# Mutating a nanobody against FliS

The target is the flagellar export chaperone FliS from Chromobacterium.

Target sequence: MEYAAVDNYTRAHVDMRLVGASPVELVLLLTDGLLEELCRVKSHILHQRLAEKEKSVDKCLRILHGLSASLDLERQDSLAHEMDKLYMHCAWKLNDASARLVVEPLDEVIKLTSDIREGWQNAFDENR

Starting nanobody, numbered sequentially like the target: EVQLQESGGGLVQAGGSLRLSCAASGRTSRTYLMGWFRQAPGKEREFVAEISMLSGSTYYADSVKGRFTISRDNAKNTVYLQMNSLKPEDTAVYYCAADDYLESGYAYWGQGTQVTVSS

Predicted structure:
């Protein structure tokens, strides 16, 4: 139940494509969903839609938590631990932007998330 | 650079309906949000509706909620605004807009299409 918003977002957004998706494809779809919702947070801040901003921030945080929870931290894989740190950093920056109603920390999260997406996309392309 | 082309404007009687279309072309890879804005003569441009291109989630200005519906067709990179129960105060030039997530706010704008609602 803690991830109900992520589950609803995933089902509403990608239900028809999750059947047969590889783990990397799922991460890419969730990361794209995160980027889109971050853009909605920015739009809500810029247009002073505070109630909608809170809903969008909640969705972003739940997606980030789901991405972090999907990491196999039981492996002694430094990449998984570095990714977890990056997701936690994004969550902290997002909360900072939301609390201060400014877009600069949010733009940093968007850029970092875009870089993370590019990394997963490259890994996906190499394994095809 | 994204190019936006609106169509579907025109003259309509109060209570009538009209459907606007906005076709997006060019580099749309950084566009997650598209929306409609309007500007009546002598007034500031105002937000009408917004749609998230991946999820389909929508947001509406209070003045049009329940009467207007924004939708998208991602295969055609096209967004629609279905306008029902039109009122004379809906008379305006309607602009399509698209974001670039690495920029501030909506980055790309169409040329606009006139909607005139007669009483």
């Amino acid at each position: 139940m803690e991830y109900a918003a992520v589950d609803n977002y995933t089902r509403a957004h990608v239900d028809m494509r999750l059947v047969g998706a590889s783990p990397v494809e799922l991460v890419l779809l969730l990361t794209d969903g995160l980027l889109e919702e971050l853009c909605r947070v920015k739009s809500h801040i810029l247009h002073q839609r505070l109630a909608e901003k809170e809903k969008s921030v909640d969705k972003c945080l739940r997606i980030l938590h789901g991405l972090s929870a999907s990491l196999d931290l039981e492996r002694q894989d430094s990449l998984a631990h570095e990714m977890d740190k990056l997701y936690m950093h994004c969550a902290w920056k997002l909360n900072d932007a939301s609390a201060r109603l400014v877009v600069e920390p949010l733009d940093e999260v968007i850029k970092l998330t875009s870089d993370i997406r590019e990394g997963w996309q490259n890994a996906f392309d190499e394994n095809r | 650079e994204v190019q936006l082309q609106e169509s579907g404007g025109g003259l309509v009687q109060a209570g009538g309906s009209l459907r606007l279309s906005c076709a997006a072309s060019g580099r749309t890879s950084r566009t997650y949000l598209m929306g409609w804005f309007r500007q009546a003569p002598g007034k500031e441009r105002e937000f009408v509706a917004e749609i998230s291109m991946l999820s389909g989630s929508t947001y509406y200005a209070d003045s049009v909620k329940g009467r207007f519906t924004i939708s998208r067709d991602n295969a055609k990179n096209t967004v629609y605004l279905q306008m029902n129960s039109l009122k004379p105060e809906d008379t305006a030039v309607y602009y399509c807009a698209a974001d670039d997530y690495l920029e501030s706010g909506y980055a790309y704008w169409g040329q606009g299409t006139q909607v005139t609602v007669s009483s």

Every structure and outcome described here is computed, and none has been measured.

## CDR3 and CDR1

The first candidate, Asp100Leu in the binder's CDR3, is predicted to bind much more weakly than the starting design. Asp100 makes no lasting contact with FliS, yet the mutant cannot be placed reliably on the target. The contacts do not explain this, though the residue may influence the loop's shape.

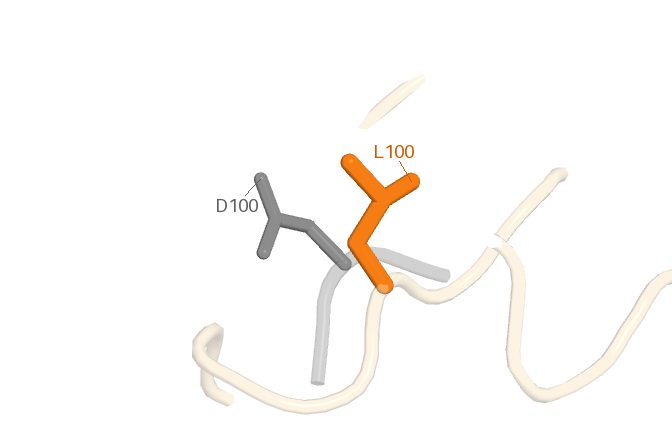
Asp100Leu overlaid on the earlier pose, with the old side chain gray and the new one orange; target residues, blue in these close-ups, are too distant to be drawn. Each close-up shows one of several predicted models, with close polar atoms joined by dashes; the description keeps to bonds found in a majority of the models.

With Tyr101Phe, also in CDR3, predicted affinity is essentially unchanged. Both rings rest against the target's Cys39, Ile110 and Ser114, suggesting that the hydroxyl adds little. The starting design remains the running best.

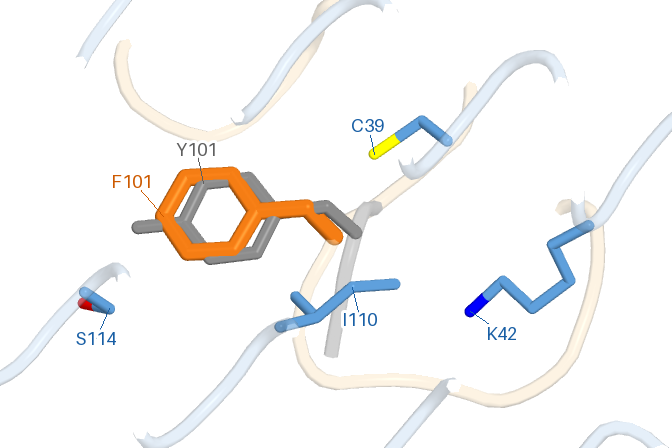
Tyr101Phe with target Cys39, Lys42, Ile110 and Ser114.

Tyr32Asp in CDR1 decreases predicted affinity sharply. The tyrosine hydrogen-bonds to the target's Asp32 and lies against its Leu35, Glu36 and Cys39, whereas the mutant has no dependable binding mode. Aspartate is probably too short to do the same job, and it brings negative charge to an acidic patch.

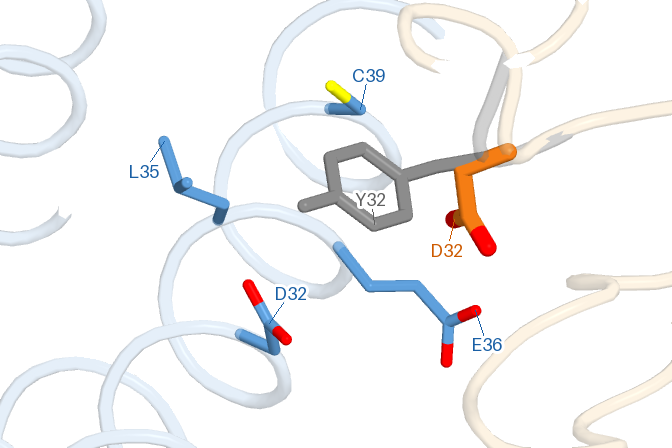
Tyr32Asp overlaid on the earlier pose, with target Asp32, Leu35, Glu36 and Cys39.

Back in CDR3, Leu102Gly is predicted to bind far more weakly. The leucine only grazes the target's Lys111, so direct contact hardly explains why the modelled complex becomes uncertain. Its hydrophobic bulk may help organize the loop.

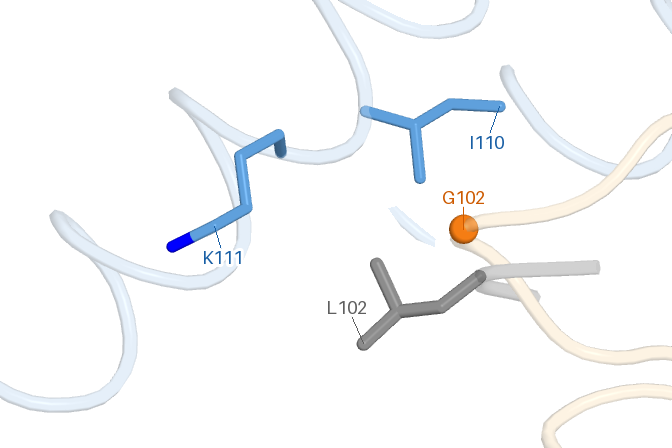
Leu102Gly with target Ile110 and Lys111.

## CDR2 and the neighboring loops

The next candidate combines Leu33Ile, Leu54Gly, Ser55Val and Asp100Pro, and predicted affinity decreases steeply. In the running best, Leu33 of CDR1 touches the target's Cys39 and Arg40. In CDR2, Leu54 and Ser55 form backbone hydrogen bonds to the target's His13 and Glu36, and the serine hydroxyl also bonds to Glu36. Valine lacks that hydroxyl, and glycine and proline can reshape loops. No convincing complex emerges, but the blame cannot be assigned to one mutation.

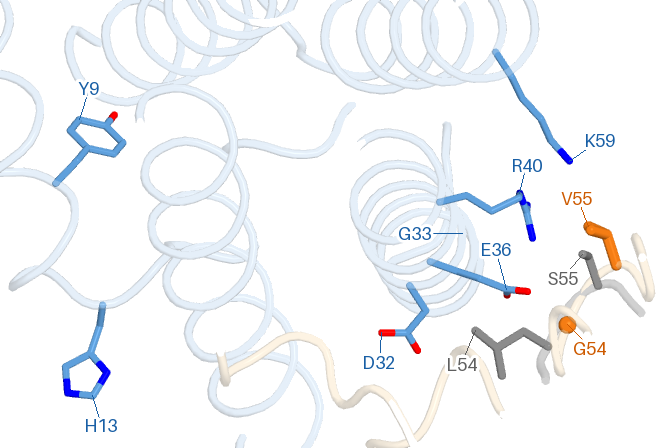
Leu54Gly and Ser55Val with nearby target residues, including His13, Asp32, Glu36 and Arg40.

Leu54Arg leaves predicted binding about where it was and is not kept. Arginine preserves the packing against the target's Asp32 and Glu36 and the backbone bond to Glu36. It gains a salt bridge to Glu36 but gives up the contacts with His13, changes that may cancel.

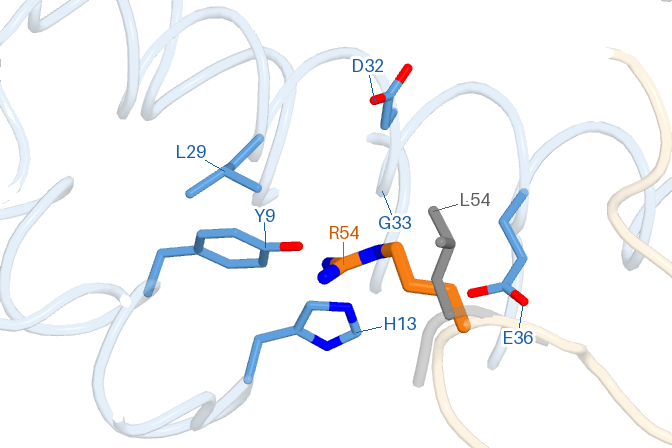
Leu54Arg with nearby target residues, including His13, Asp32 and Glu36.

For Leu102Glu in CDR3, the prediction is much weaker binding. Glutamate might seem a natural partner for the target's Lys111, which the leucine brushes, but the mutant finds no trustworthy placement. Taken with the glycine result, this suggests that hydrophobic character matters more here than complementary charge.

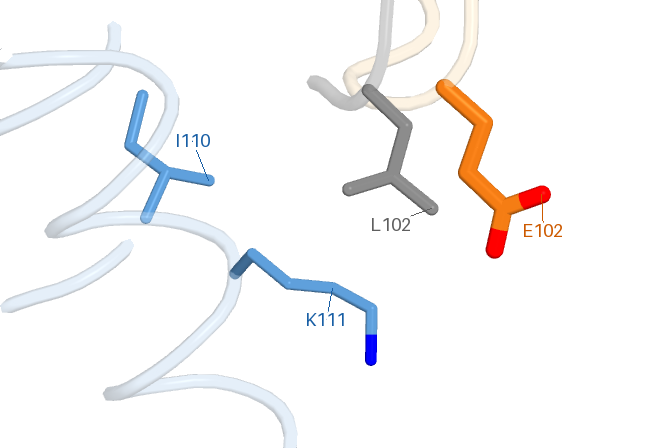
Leu102Glu overlaid on the earlier pose, with target Ile110 and Lys111.

Ser52Asp in CDR2 causes a large decrease in predicted affinity. Serine sits against the target's Glu36 and hydrogen-bonds to its Arg40, while the mutant's position on FliS is unresolved. Aspartate could pair with Arg40, but a larger, negative side chain is probably hard to fit beside Glu36.

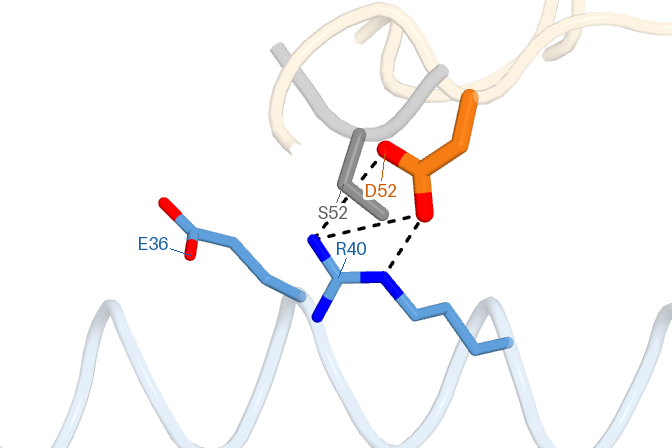
Ser52Asp with target Glu36 and Arg40.

Ser57Leu, further along CDR2, is predicted to bind much more tightly and becomes the running best. Serine scarcely reaches the target's Arg40, whereas leucine lies against it. Arginine has a hydrocarbon stretch beneath its charged tip, and covering that stretch may account for the gain.

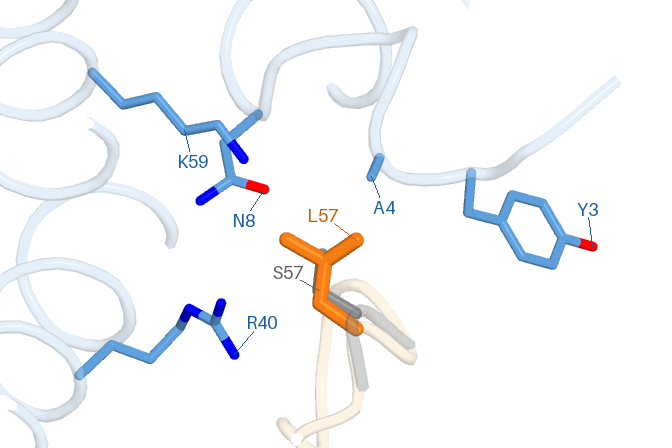
Ser57Leu with nearby target residues, including Arg40 and Lys59.

Adding Thr31Ile, Leu33Gly, Leu54Ile and Leu57Thr together lowers predicted affinity greatly and leaves the docking uncertain. Thr31 has no regular target contact, and Leu54 lies against the target's Asp32 and Glu36. Leu33 and Leu57 both touch the target's Arg40, so shortening them plausibly uncovers it, although the individual effects cannot be separated.

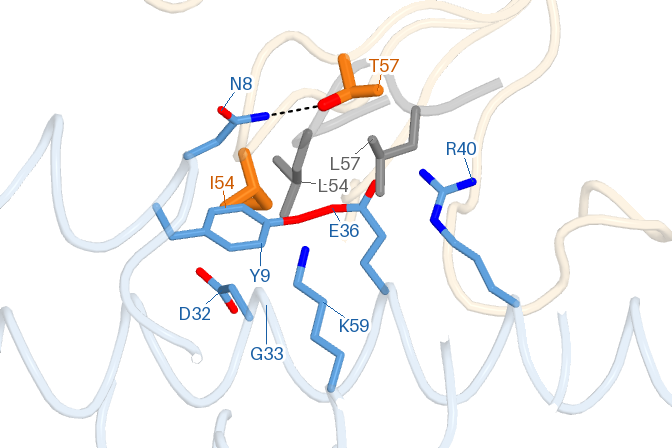
Leu54Ile and Leu57Thr with nearby target residues, including Asp32, Glu36 and Arg40.

## Around the target's Asp32, Glu36 and Arg40

The Tyr32Phe candidate is predicted to bind far more weakly than the running best. Its ring still meets the target's Leu35, Glu36 and Cys39, but the hydrogen bond to the target's Asp32 is gone. Only a hydroxyl has been removed, which points to that bond as an anchor. The same substitution made little difference at binder position 101, where the hydroxyl has no such partner.

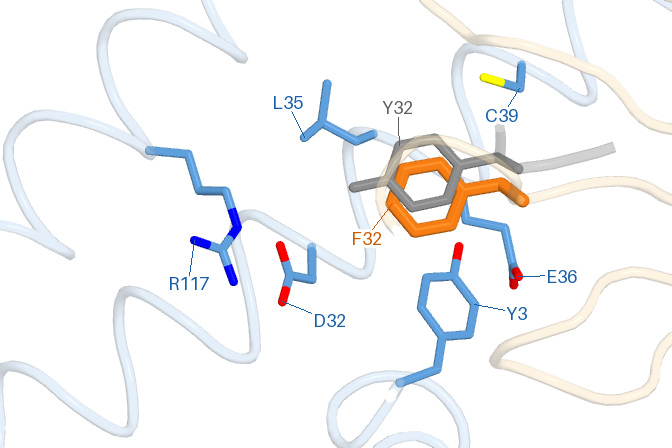
Tyr32Phe with nearby target residues, including Asp32, Leu35, Glu36 and Cys39.

Ser52Gly increases predicted affinity and joins Leu57 in the running best. Glycine gives up the hydrogen bond to the target's Arg40 and makes only glancing contact with it and Glu36. The binder also loses Leu33's packing against Arg40 and Leu54's against Glu36. These losses do not explain an improvement, but glycine may relieve crowding or let the loop bend more comfortably, which would fit the aspartate result too.

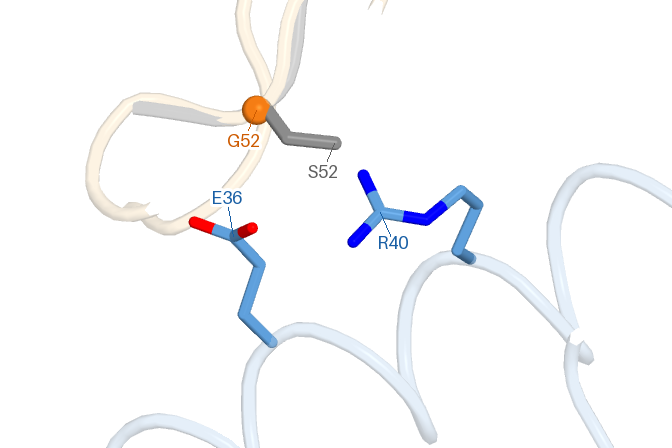
Ser52Gly with target Glu36 and Arg40.

Tyr59Glu in CDR2 makes no appreciable difference to predicted affinity, so tyrosine stays. Glutamate keeps the contacts with the target's His44, Arg49 and Glu52 and adds a salt bridge to Arg40, but it also sits near the negative charge of Glu52. Elsewhere, the binder's Leu33 regains Arg40 while its framework Phe47 loses Arg49. The gains and costs appear to balance.

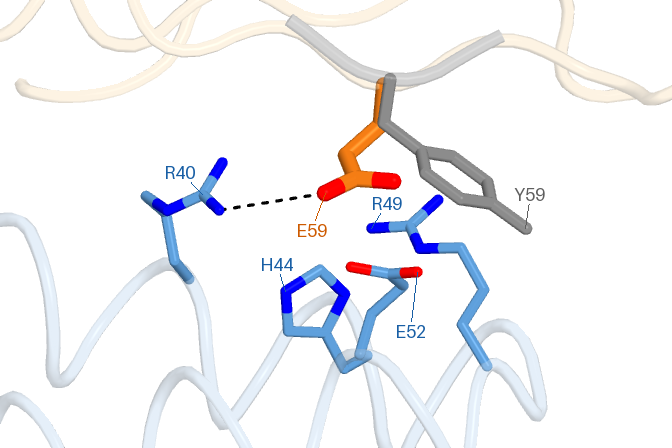
Tyr59Glu with target Arg40, His44, Arg49 and Glu52.

A candidate carrying Tyr32Ser, Leu33Ile, Glu50Asp and Ser55Thr is predicted to bind much more weakly, with no credible arrangement on FliS. Serine is unlikely to reach the target's Asp32 as tyrosine does. Shortening Glu50 may break its hydrogen bond to the target's Ser43 and its salt bridge to Arg49. The other mutations add branching near the target's Cys39 and Glu36. Any of these could contribute.

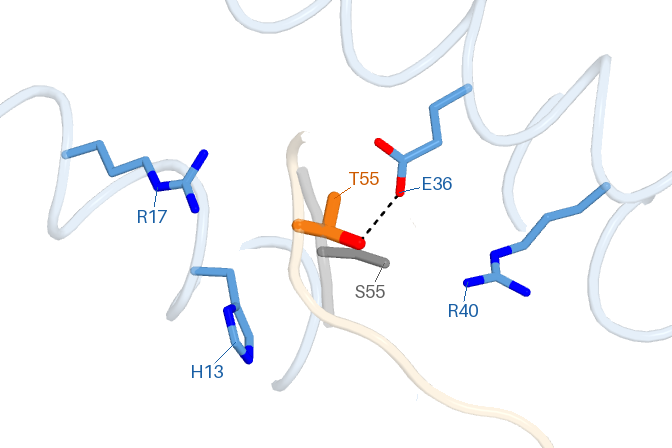
Ser55Thr with target His13, Arg17, Glu36 and Arg40.

## CDR3 and the tip of CDR2

With Leu54Ile, Asp100Leu, Ser104Pro and Tyr106Phe combined, predicted affinity increases, and all four enter the running best. Ile54 keeps the contact with the target's Asp32 and the backbone bond to Glu36, and restores packing against Glu36. Leu100 lightly touches the target's Cys39. Pro104 rests against the target's Asp107, where serine only skimmed Lys42. Neither residue at binder position 106 makes a persistent contact.

Other binder residues shift as well. Tyr101 leaves the target's Ile110 for Lys42, gaining packing and a backbone hydrogen bond. Phe47 trades Arg49 for His47, and Tyr32 loses Cys39. Proline may stabilize a different CDR3 shape, but no mutation can be credited individually. Asp100Leu was strongly unfavorable alone in the starting design, so its effect seems to depend on its surroundings.

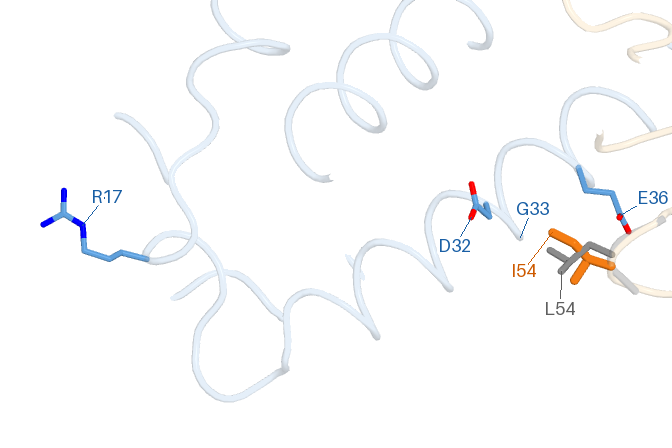
Leu54Ile with target Arg17, Asp32, Gly33 and Glu36.

Gly52Ser, which restores the original residue, decreases predicted affinity sharply. Glycine sits just within reach of the target's Glu36 and Arg40, and with serine the complex is no longer well defined. Earlier designs accommodated serine, so the accumulated mutations may have made the loop more dependent on glycine's small size or flexibility.

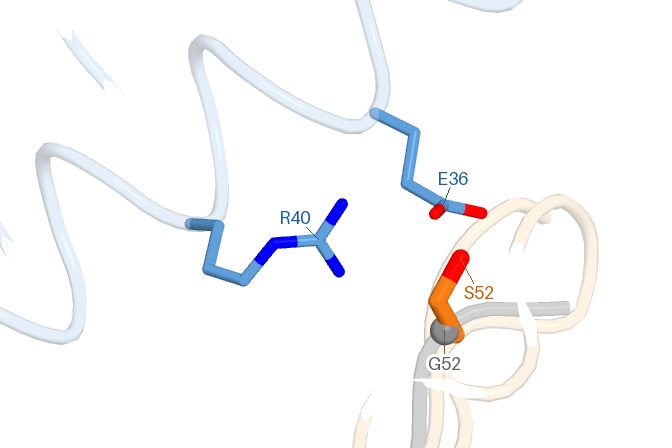
Gly52Ser overlaid on the earlier pose, with target Glu36 and Arg40.

## The interface as a whole

The best design carries Ser52Gly, Leu54Ile, Ser57Leu, Asp100Leu, Ser104Pro and Tyr106Phe. It is predicted to bind much more tightly than the starting nanobody, with a confidently modelled interface.

Final sequence: EVQLQESGGGLVQAGGSLRLSCAASGRTSRTYLMGWFRQAPGKEREFVAEIGMISGLTYYADSVKGRFTISRDNAKNTVYLQMNSLKPEDTAVYYCAADLYLEPGFAYWGQGTQVTVSS

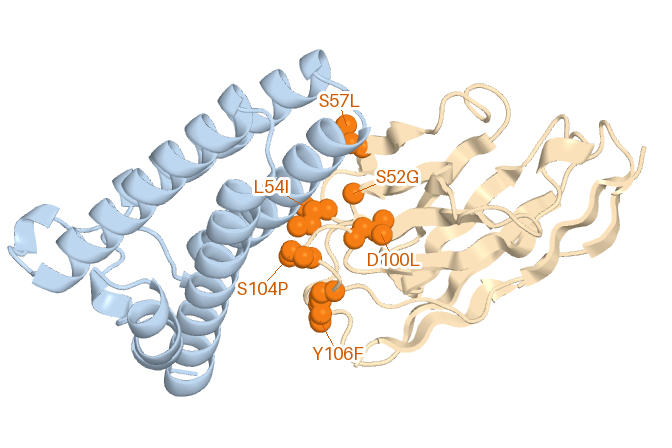
The final complex, with the target pale blue, the binder pale orange and side chains that differ from the start as orange spheres.

The predictions favor a binder that grips the FliS helix bearing Asp32, Glu36, Cys39 and Arg40. They call for tyrosine at binder position 32, with its hydroxyl bonded to the target's Asp32, leucine at 57 against the target's Arg40, and glycine at 52. Binder residues 53 to 55 hold the target's Glu36 through backbone hydrogen bonds, aided by the Ser55 hydroxyl. The binder's Leu33 touches Glu36 and Cys39, and its Glu50 pairs with Ser43 and Arg49, though neither Leu33, Glu50 nor Ser55 is tested alone.

In CDR3, the predictions favor an aromatic ring at 101 and leucine at 102, both against the target's Cys39 in the final model. Leu100, Pro104 and Phe106 are supported only as a group with Ile54. Binder positions 54 and 59 tolerate a charged residue, but the new salt bridges bring no predicted gain. The changes to avoid are removing the binder's Tyr32 hydroxyl, putting serine or aspartate at 52, and replacing Leu102 with glycine or glutamate.